Nanobody variants against a phage head-tail adapter protein

The target is a phage head-tail adapter protein from Bacillota: MAKNNNGKIFVERETFEKNGRTFFSYFIKGVIRGKDVKVAVVPPDKGGYTVLDIVFGNEMSAELILKPYEIKDEATGRVIAGNSYAVQSVDEDGEIYECSVKPYRNSDKALLAMLVKRAA

The starting nanobody, numbered sequentially along its chain: EVQLVESGGGVVQPGRSLRLSCAASGFTISDSRMHWVRQAPGKGLEWIGNIKSTGKLIYNPSLKSLVTISRDDSTNTLYLQMNSLRAEDTAIYYCARGVSSPGLTFYWGKGTLVTVSS

Modelled complex:
């Protein structure tokens, strides 16, 4: 069940069963060169999982938000730039439900960046 | 220091009702969004609902007919009323204070265990 963020990227919750237990997984989904792509993402803590449960449990619209960052290495003077990601929903009263997410697998970092770049 | 202390948990029979309390200190409960969240054994967190500072109530749609959230501002206490309890309602129940600071930050209680068993 996808909440449309801009018609190109979807933030979705999927349900699965393991050993009689129900679990949720969260995905960033889109299309790259005509092929469907999904990247599993996780929030950092209990609060993040609660935000996601509120958003998807109430079928709220969800959007992936990019948060640019720059980190200066004081020893070398090198600036490292990139993006972090958040899932955001805004309710009818204007209250913001937002939590950080990152790819579940480090190997998916480049794929998520590519998916987001093509959607921009 | 912000503290949230849940109480009222225990063993109850199926079909019975139970009221949980969450005593708050270190802040005025009516100034925050207050939430109930539960976690059944071996499962993820399940948000039950909240009460906004305005008094507006929002519930998880799957639980709406079974629960009632209320707040007593004079005692700074949040309540969860649960009816027609079932075995699947066995969980640790957490009270949480939500504070906006771009996005939602939660301050959690320790939880109270509810076991629904014959």
């Amino acid at each position: 069940m996808a909440k449309n963020n801009n018609g190109k990227i979807f933030v979705e919750r999927e349900t699965f069963e393991k050993n009689g237990r129900t679990f949720f997984s969260y995905f960033i989904k889109g299309v790259i060169r005509g092929k469907d792509v999904k990247v599993a993402v996780v929030p950092p803590d209990k609060g993040g999982y609660t935000v996601l449960d509120i958003v998807f449990g109430n079928e709220m619209s969800a959007e992936l938000i990019l948060k640019p960052y720059e980190i200066k290495d004081e020893a070398t003077g090198r600036v490292i730039a990139g993006n972090s990601y958040a899932v955001q929903s805004v309710d009818e009263d204007g209250e913001i439900y937002e939590c950080s997410v990152k790819p579940y697998r480090n190997s998916d970092k480049a794929l998520l960046a590519m998916l987001v770049k093509r959607a921009a | 220091e912000v503290q949230l202390v849940e109480s009222g948990g225990g063993v109850v029979q199926p079909g019975r009702s139970l009221r949980l309390s969450c005593a708050a200190s270190g802040f005025t409960i009516s100034d925050s969004r207050m939430h109930w969240v539960r976690q059944a054994p071996g499962k993820g967190l399940e948000w039950i609902g909240n009460i906004k500072s305005t008094g507006k109530l929002i519930y998880n749609p799957s639980l709406k007919s079974l629960v009632t959230i209320s707040r007593d501002d004079s005692t700074n206490t949040l309540y969860l009323q649960m009816n027609s309890l079932r075995a699947e309602d066995t969980a640790i129940y957490y009270c949480a204070r939500g504070v906006s600071s771009p996005g939602l930050t939660f301050y959690w209680g320790k939880g109270t265990l509810v076991t629904v068993s014959s």

All structures and outcomes here come from computation, not from experiment.

Q: Statement: L104S, in the binder's CDR3, would impair recognition of the target. True?

A: Not true; predicted recognition improves greatly. Leucine rests against target V51 and Y97, whereas serine hydrogen-bonds to the backbone of target E98. Binder R33 gains a hydrogen bond to the target's I96 backbone and contact with its Y97, which also bonds to binder N50. The smaller side chain may let its neighbours settle against this strand. This variant becomes the incumbent, the design on which further changes are made.

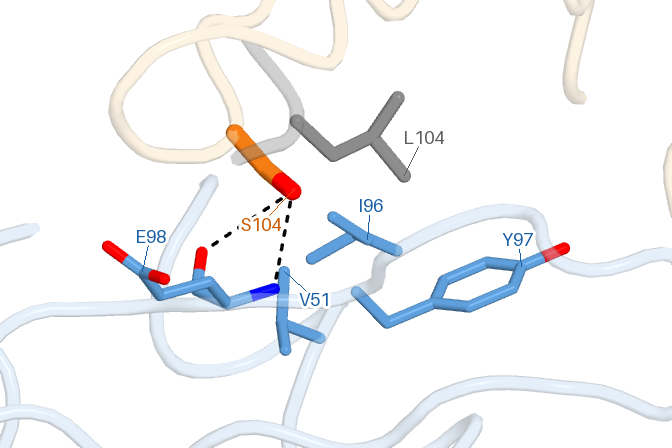
L104S beside target V51, I96, Y97 and E98, with the old side chain gray, the new one orange and target residues blue. Here and below, any dashes link polar atoms that lie close in one sampled model; the discussion ignores those that don't recur across predictions.

Q: How does S100F, in CDR3, affect affinity?

A: Predicted affinity decreases, and the incumbent stays. Neither side chain keeps steady contact with the target, so the contacts do not explain the loss.

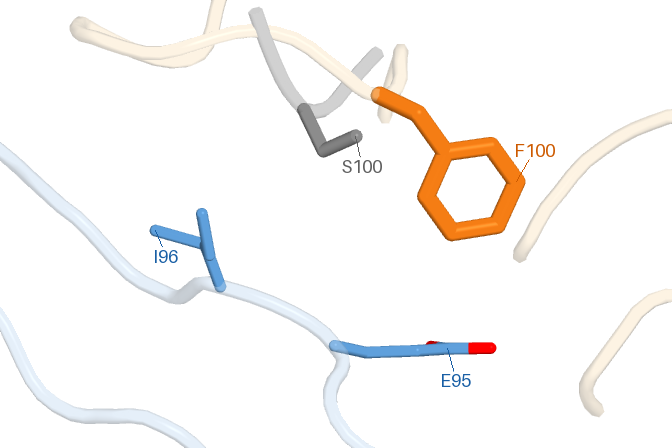
S100F with target E95 and I96.

Q: What happens to affinity when F106L is introduced into CDR3?

A: Computed affinity falls sharply, so F106 stays. Phenylalanine lies across target G47, T50 and V51, while leucine no longer reaches V51. This helical surface probably suits a broad, flat ring better than a branched chain.

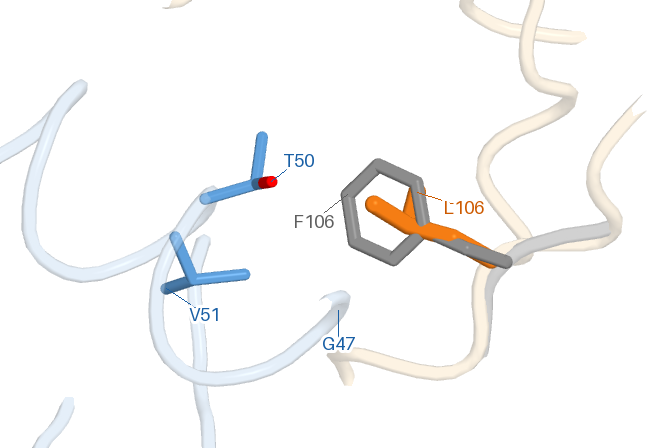
F106L with target G47, T50 and V51.

Q: May I ask whether S104M reduces the binder's hold on the target?

A: Yes, the modelled hold is reduced, and serine stays. Methionine trades the hydrogen bond to target E98 for contact with Y97. Binder R33 gains a salt bridge to target D91 but loses its bond to I96, and binder K52 stops leaning on target E95. The new contacts apparently do not repay those lost.

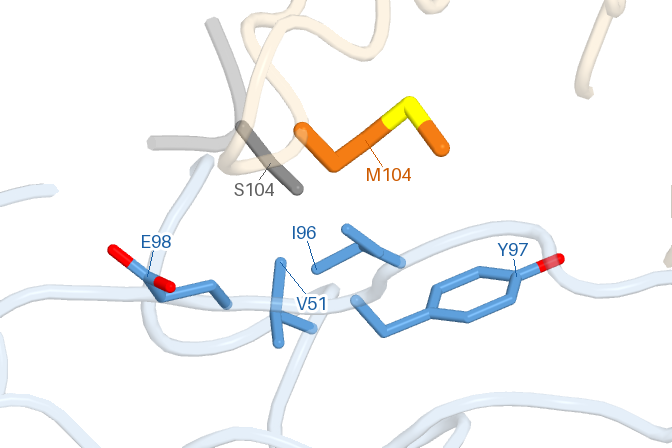
S104M with target V51, I96, Y97 and E98.

Q: Does H35L, in CDR1, weaken or strengthen binding?

A: It weakens predicted binding and is dropped. Histidine grazes target I54, and leucine only brushes T50 and I54. The hydrogen bond from binder N50 to target Y97 disappears, suggesting that H35 helps indirectly.

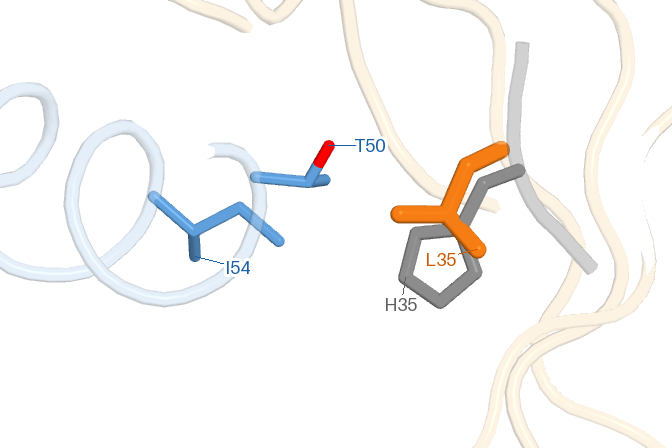
H35L with target T50 and I54.

Q: Claim: the CDR3 variant G98H and the incumbent bind about equally. True or false?

A: False; the variant is predicted to bind better and becomes the incumbent. Glycine makes no lasting contact, while histidine settles against target Y97, a contact binder R33 gives up. Its ring plausibly makes a good partner for the tyrosine.

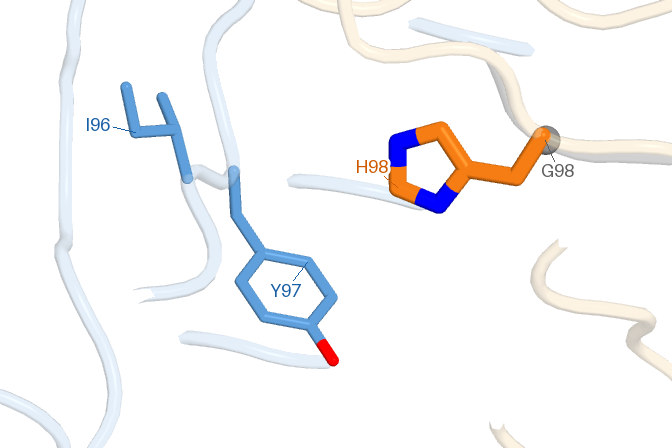
G98H with target I96 and Y97.

Q: Statement: K52R in CDR2, together with F106M, would impair recognition. True?

A: True, predicted recognition is impaired, and neither change is kept. Arginine preserves the salt bridges to target D91 and D93 and adds a hydrogen bond to Y97, but methionine misses target V51. Binder W47 gains contact with target T50, while binder K56 loses its bridge to target E92. The lost V51 contact echoes F106L, though either change could be responsible.

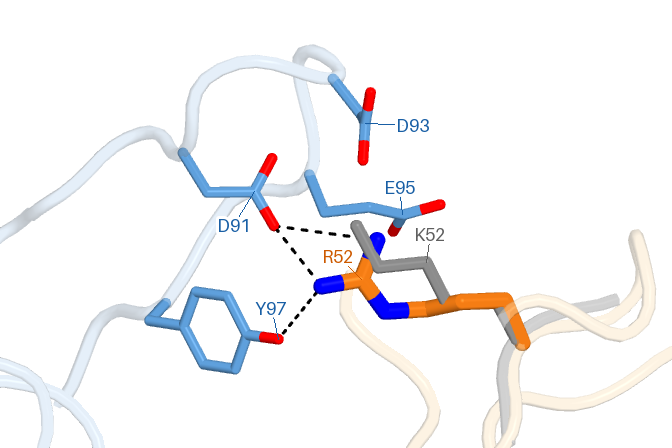
K52R with target D91, D93, E95 and Y97.

Q: What is the combined effect of H98A and S104D on affinity?

A: Computed affinity decreases, so the incumbent stands. Alanine gives up histidine's contact with target Y97, while aspartate keeps the bonds to the target's E98 backbone and touches V51. Binder R33 regains target Y97 but loses its bond to I96. Removing the ring or adding an acid near an acidic strand could each be costly; this variant cannot separate them.

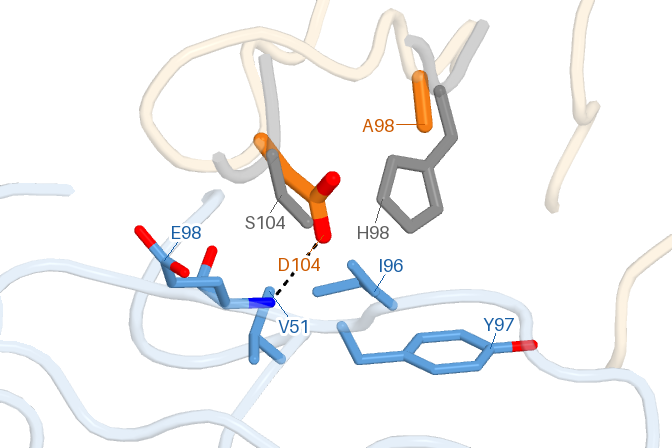
H98A and S104D with target V51, I96, Y97 and E98.

Q: What happens to affinity when S104K is introduced?

A: Predicted affinity holds steady, and the incumbent keeps serine. Lysine loses the hydrogen bonds to target E98 and finds no stable partner, while binder W47 picks up target T50. Those bonds therefore seem dispensable here.

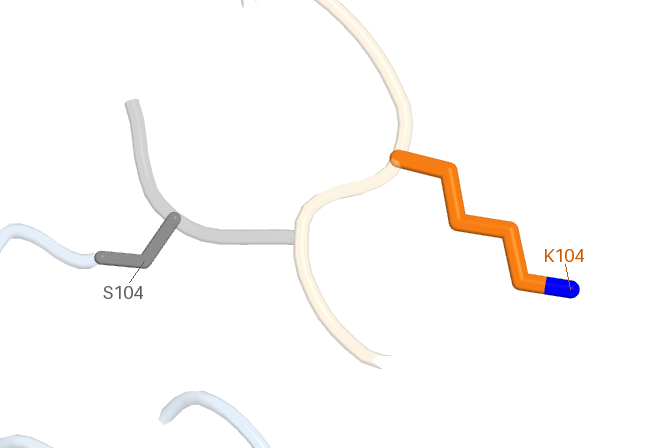
S104K, with the old binder laid onto the new pose and no target residue near enough to draw.

Q: If you don't mind my asking, does V99L in CDR3 loosen the binder's hold?

A: No, the modelled hold is essentially unaffected, and valine stays. Neither hydrophobic side chain steadily engages the target.

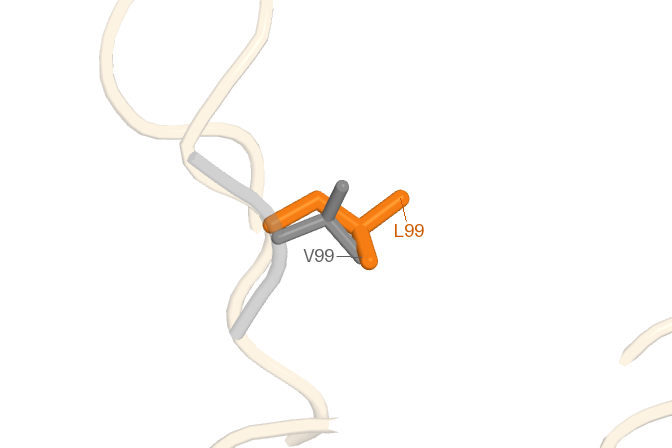
V99L, with no target residue near enough to draw.

Q: Do H35M and F106N together weaken or strengthen binding?

A: They greatly weaken predicted binding and are dropped. In the incumbent, H35 skims target I54 and Y97, and F106 covers the target helix. The variant cannot be placed reliably, so its contacts are unknown. Earlier changes at each position were unfavorable, and both may contribute.

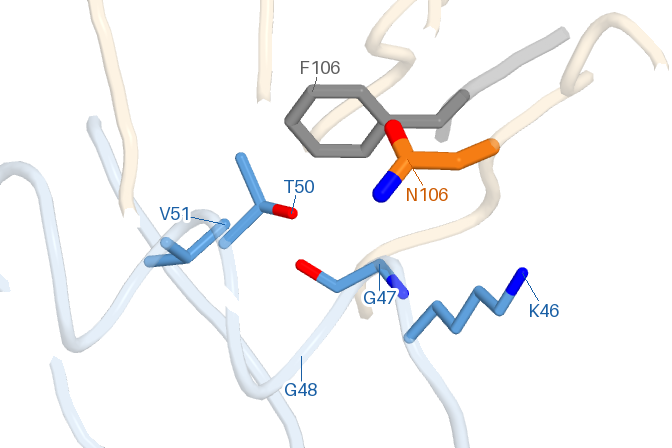
F106N with target K46, G47, G48, T50 and V51.

Q: Claim: the CDR2 variant K56R and the incumbent bind about equally. True or false?

A: True, they are predicted to bind about equally, and lysine stays. Both side chains form salt bridges with E92 and D93 in a target loop, so either positive group appears to serve.

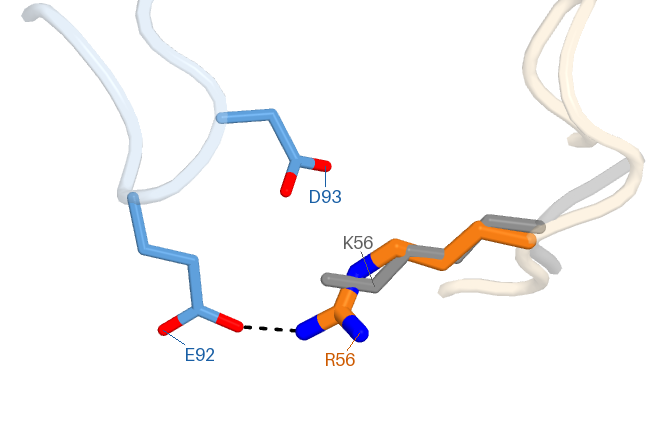
K56R with target E92 and D93.

Q: Statement: I58H in CDR2, together with S104Y, would impair recognition. True?

A: Not true; predicted recognition improves, and both changes enter the incumbent. Tyrosine exchanges serine's hydrogen bonds for close packing against target I96 and E98. Histidine loses isoleucine's faint contact with target N58. A ring lying along the strand is a plausible source of the gain, but neither change is tested alone.

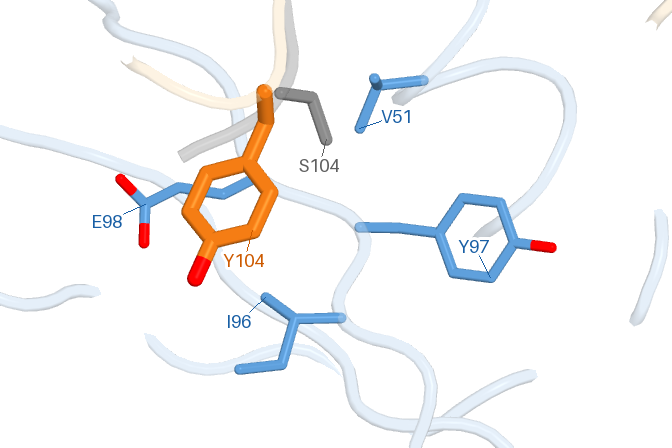
S104Y with target V51, I96, Y97 and E98.

Q: How does K52E affect affinity?

A: It has no discernible effect on computed affinity, and lysine stays. The salt bridges to target D91 and D93 vanish, and glutamate sits near the like charges of target D91 and E95. New contacts from binder K43, W47 and P61 to target T22, D53 and G57, respectively, might compensate, but the local chemistry does not explain this tolerance.

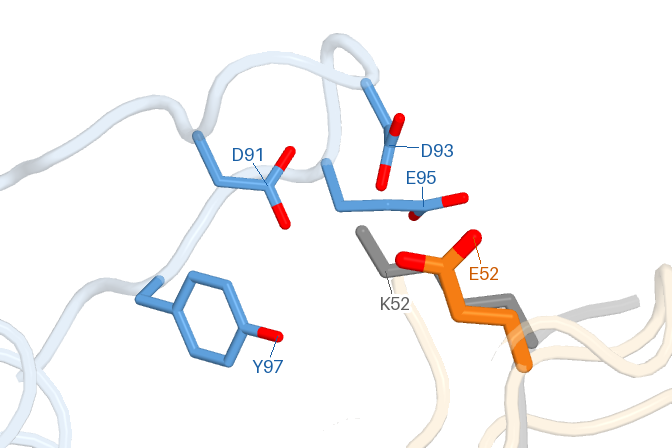
K52E with target D91, D93, E95 and Y97.

Q: What happens to affinity when F106T is introduced?

A: Predicted affinity falls steeply, and F106 stays. No dependable bound arrangement emerges for the variant. Threonine is probably too small and polar to replace the ring over target G47, T50 and V51.

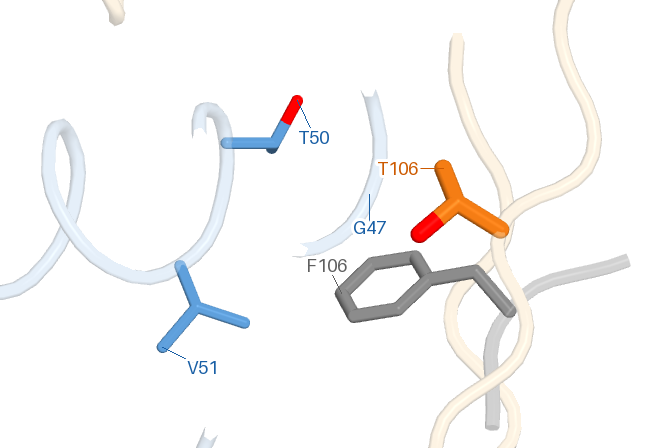
F106T with target G47, T50 and V51.

Q: May I ask whether K56R with Y104R reduces the binder's hold?

A: Yes, the modelled hold is greatly reduced, and the incumbent stands. Binder R104 loses tyrosine's contacts with target I96 and E98, while binder R56 bridges to target D93 but no longer E92. K56R alone was neutral on an earlier incumbent, which points toward Y104R or the combination.

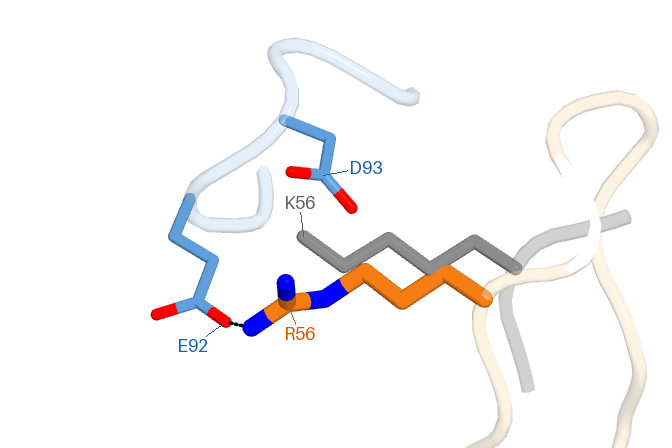
K56R with target E92 and D93.

Q: Does H98L weaken or strengthen binding?

A: It weakens predicted binding by a wide margin, so histidine stays. Leucine still touches target Y97, though binder G42 loses its backbone hydrogen bond to target R21. The contacts hardly explain so large a loss; histidine's flat shape or polarity may matter.

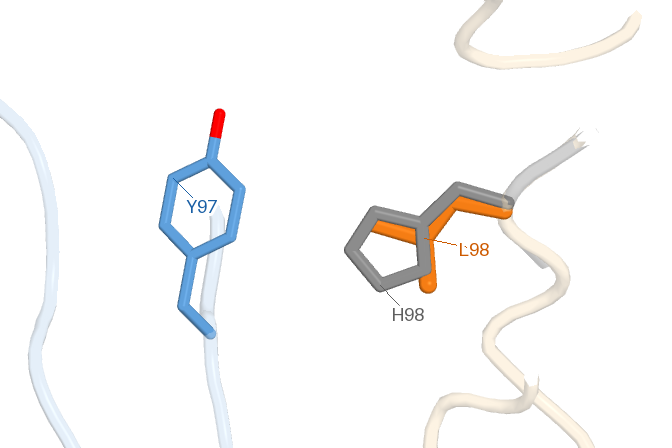
H98L with target Y97.

Q: Claim: a variant with Y104W and F106H binds about as well as the incumbent. True or false?

A: False; it is predicted to bind far worse and is dropped. Its placement is too uncertain to show what replaces the old rings' contacts with the target strand and helix. Tryptophan may be too bulky, or histidine too polar, but their effects are not separated.

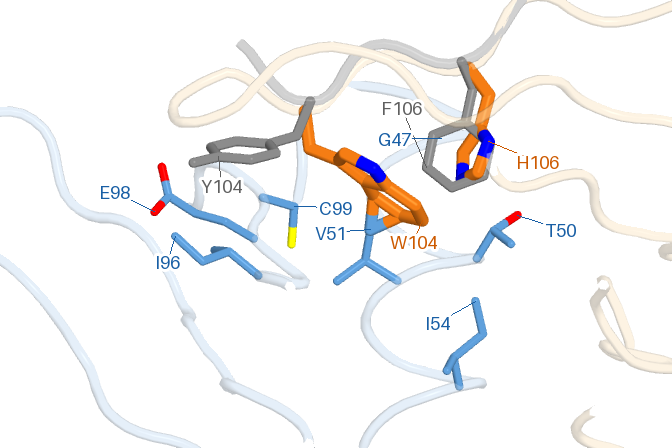
Y104W and F106H with target G47, T50, V51, I54, I96, E98 and C99.

The best design overall carries I58H, G98H and L104Y relative to the start, and is predicted to bind far better, with a confidently modelled interface: EVQLVESGGGVVQPGRSLRLSCAASGFTISDSRMHWVRQAPGKGLEWIGNIKSTGKLHYNPSLKSLVTISRDDSTNTLYLQMNSLRAEDTAIYYCARHVSSPGYTFYWGKGTLVTVSS

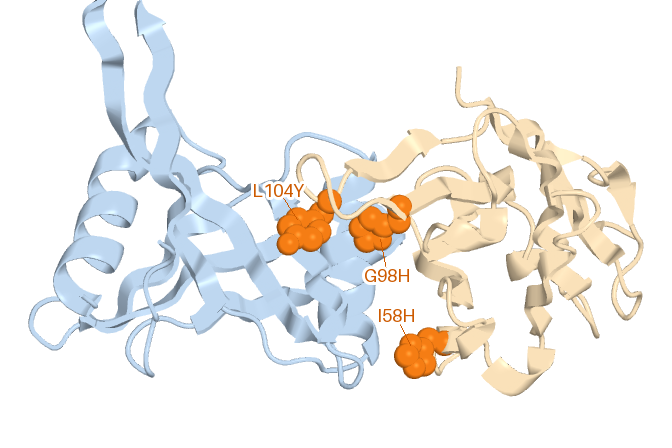
The whole final complex, with the target pale blue, the binder pale orange and side chains that differ from the start as orange spheres.

Against the target's helical patch at G47, T50 and V51, the predictions favor phenylalanine at binder position 106; every variant replacing it fares worse. Binder framework residues L45, W47 and W108 extend this surface over target K46, T50 and I54, though their importance is untested.

Along the target's I96 to E98 strand, the predictions favor histidine at binder position 98 over glycine or leucine, and tyrosine at 104, assessed together with H58. Serine or lysine at 104 is workable, while leucine and methionine fare worse than serine. Binder R33 and N50 supply hydrogen bonds to this strand, and H35 is worth keeping nearby.

The target's acidic D91 to E95 stretch faces binder R33, K52 and K56, yet charge reversal at 52 is tolerated and arginine at 56 adds nothing. Above all, the predictions favor well-fitted rings at binder positions 98, 104 and 106, and argue against trading them for aliphatic side chains merely because those are hydrophobic.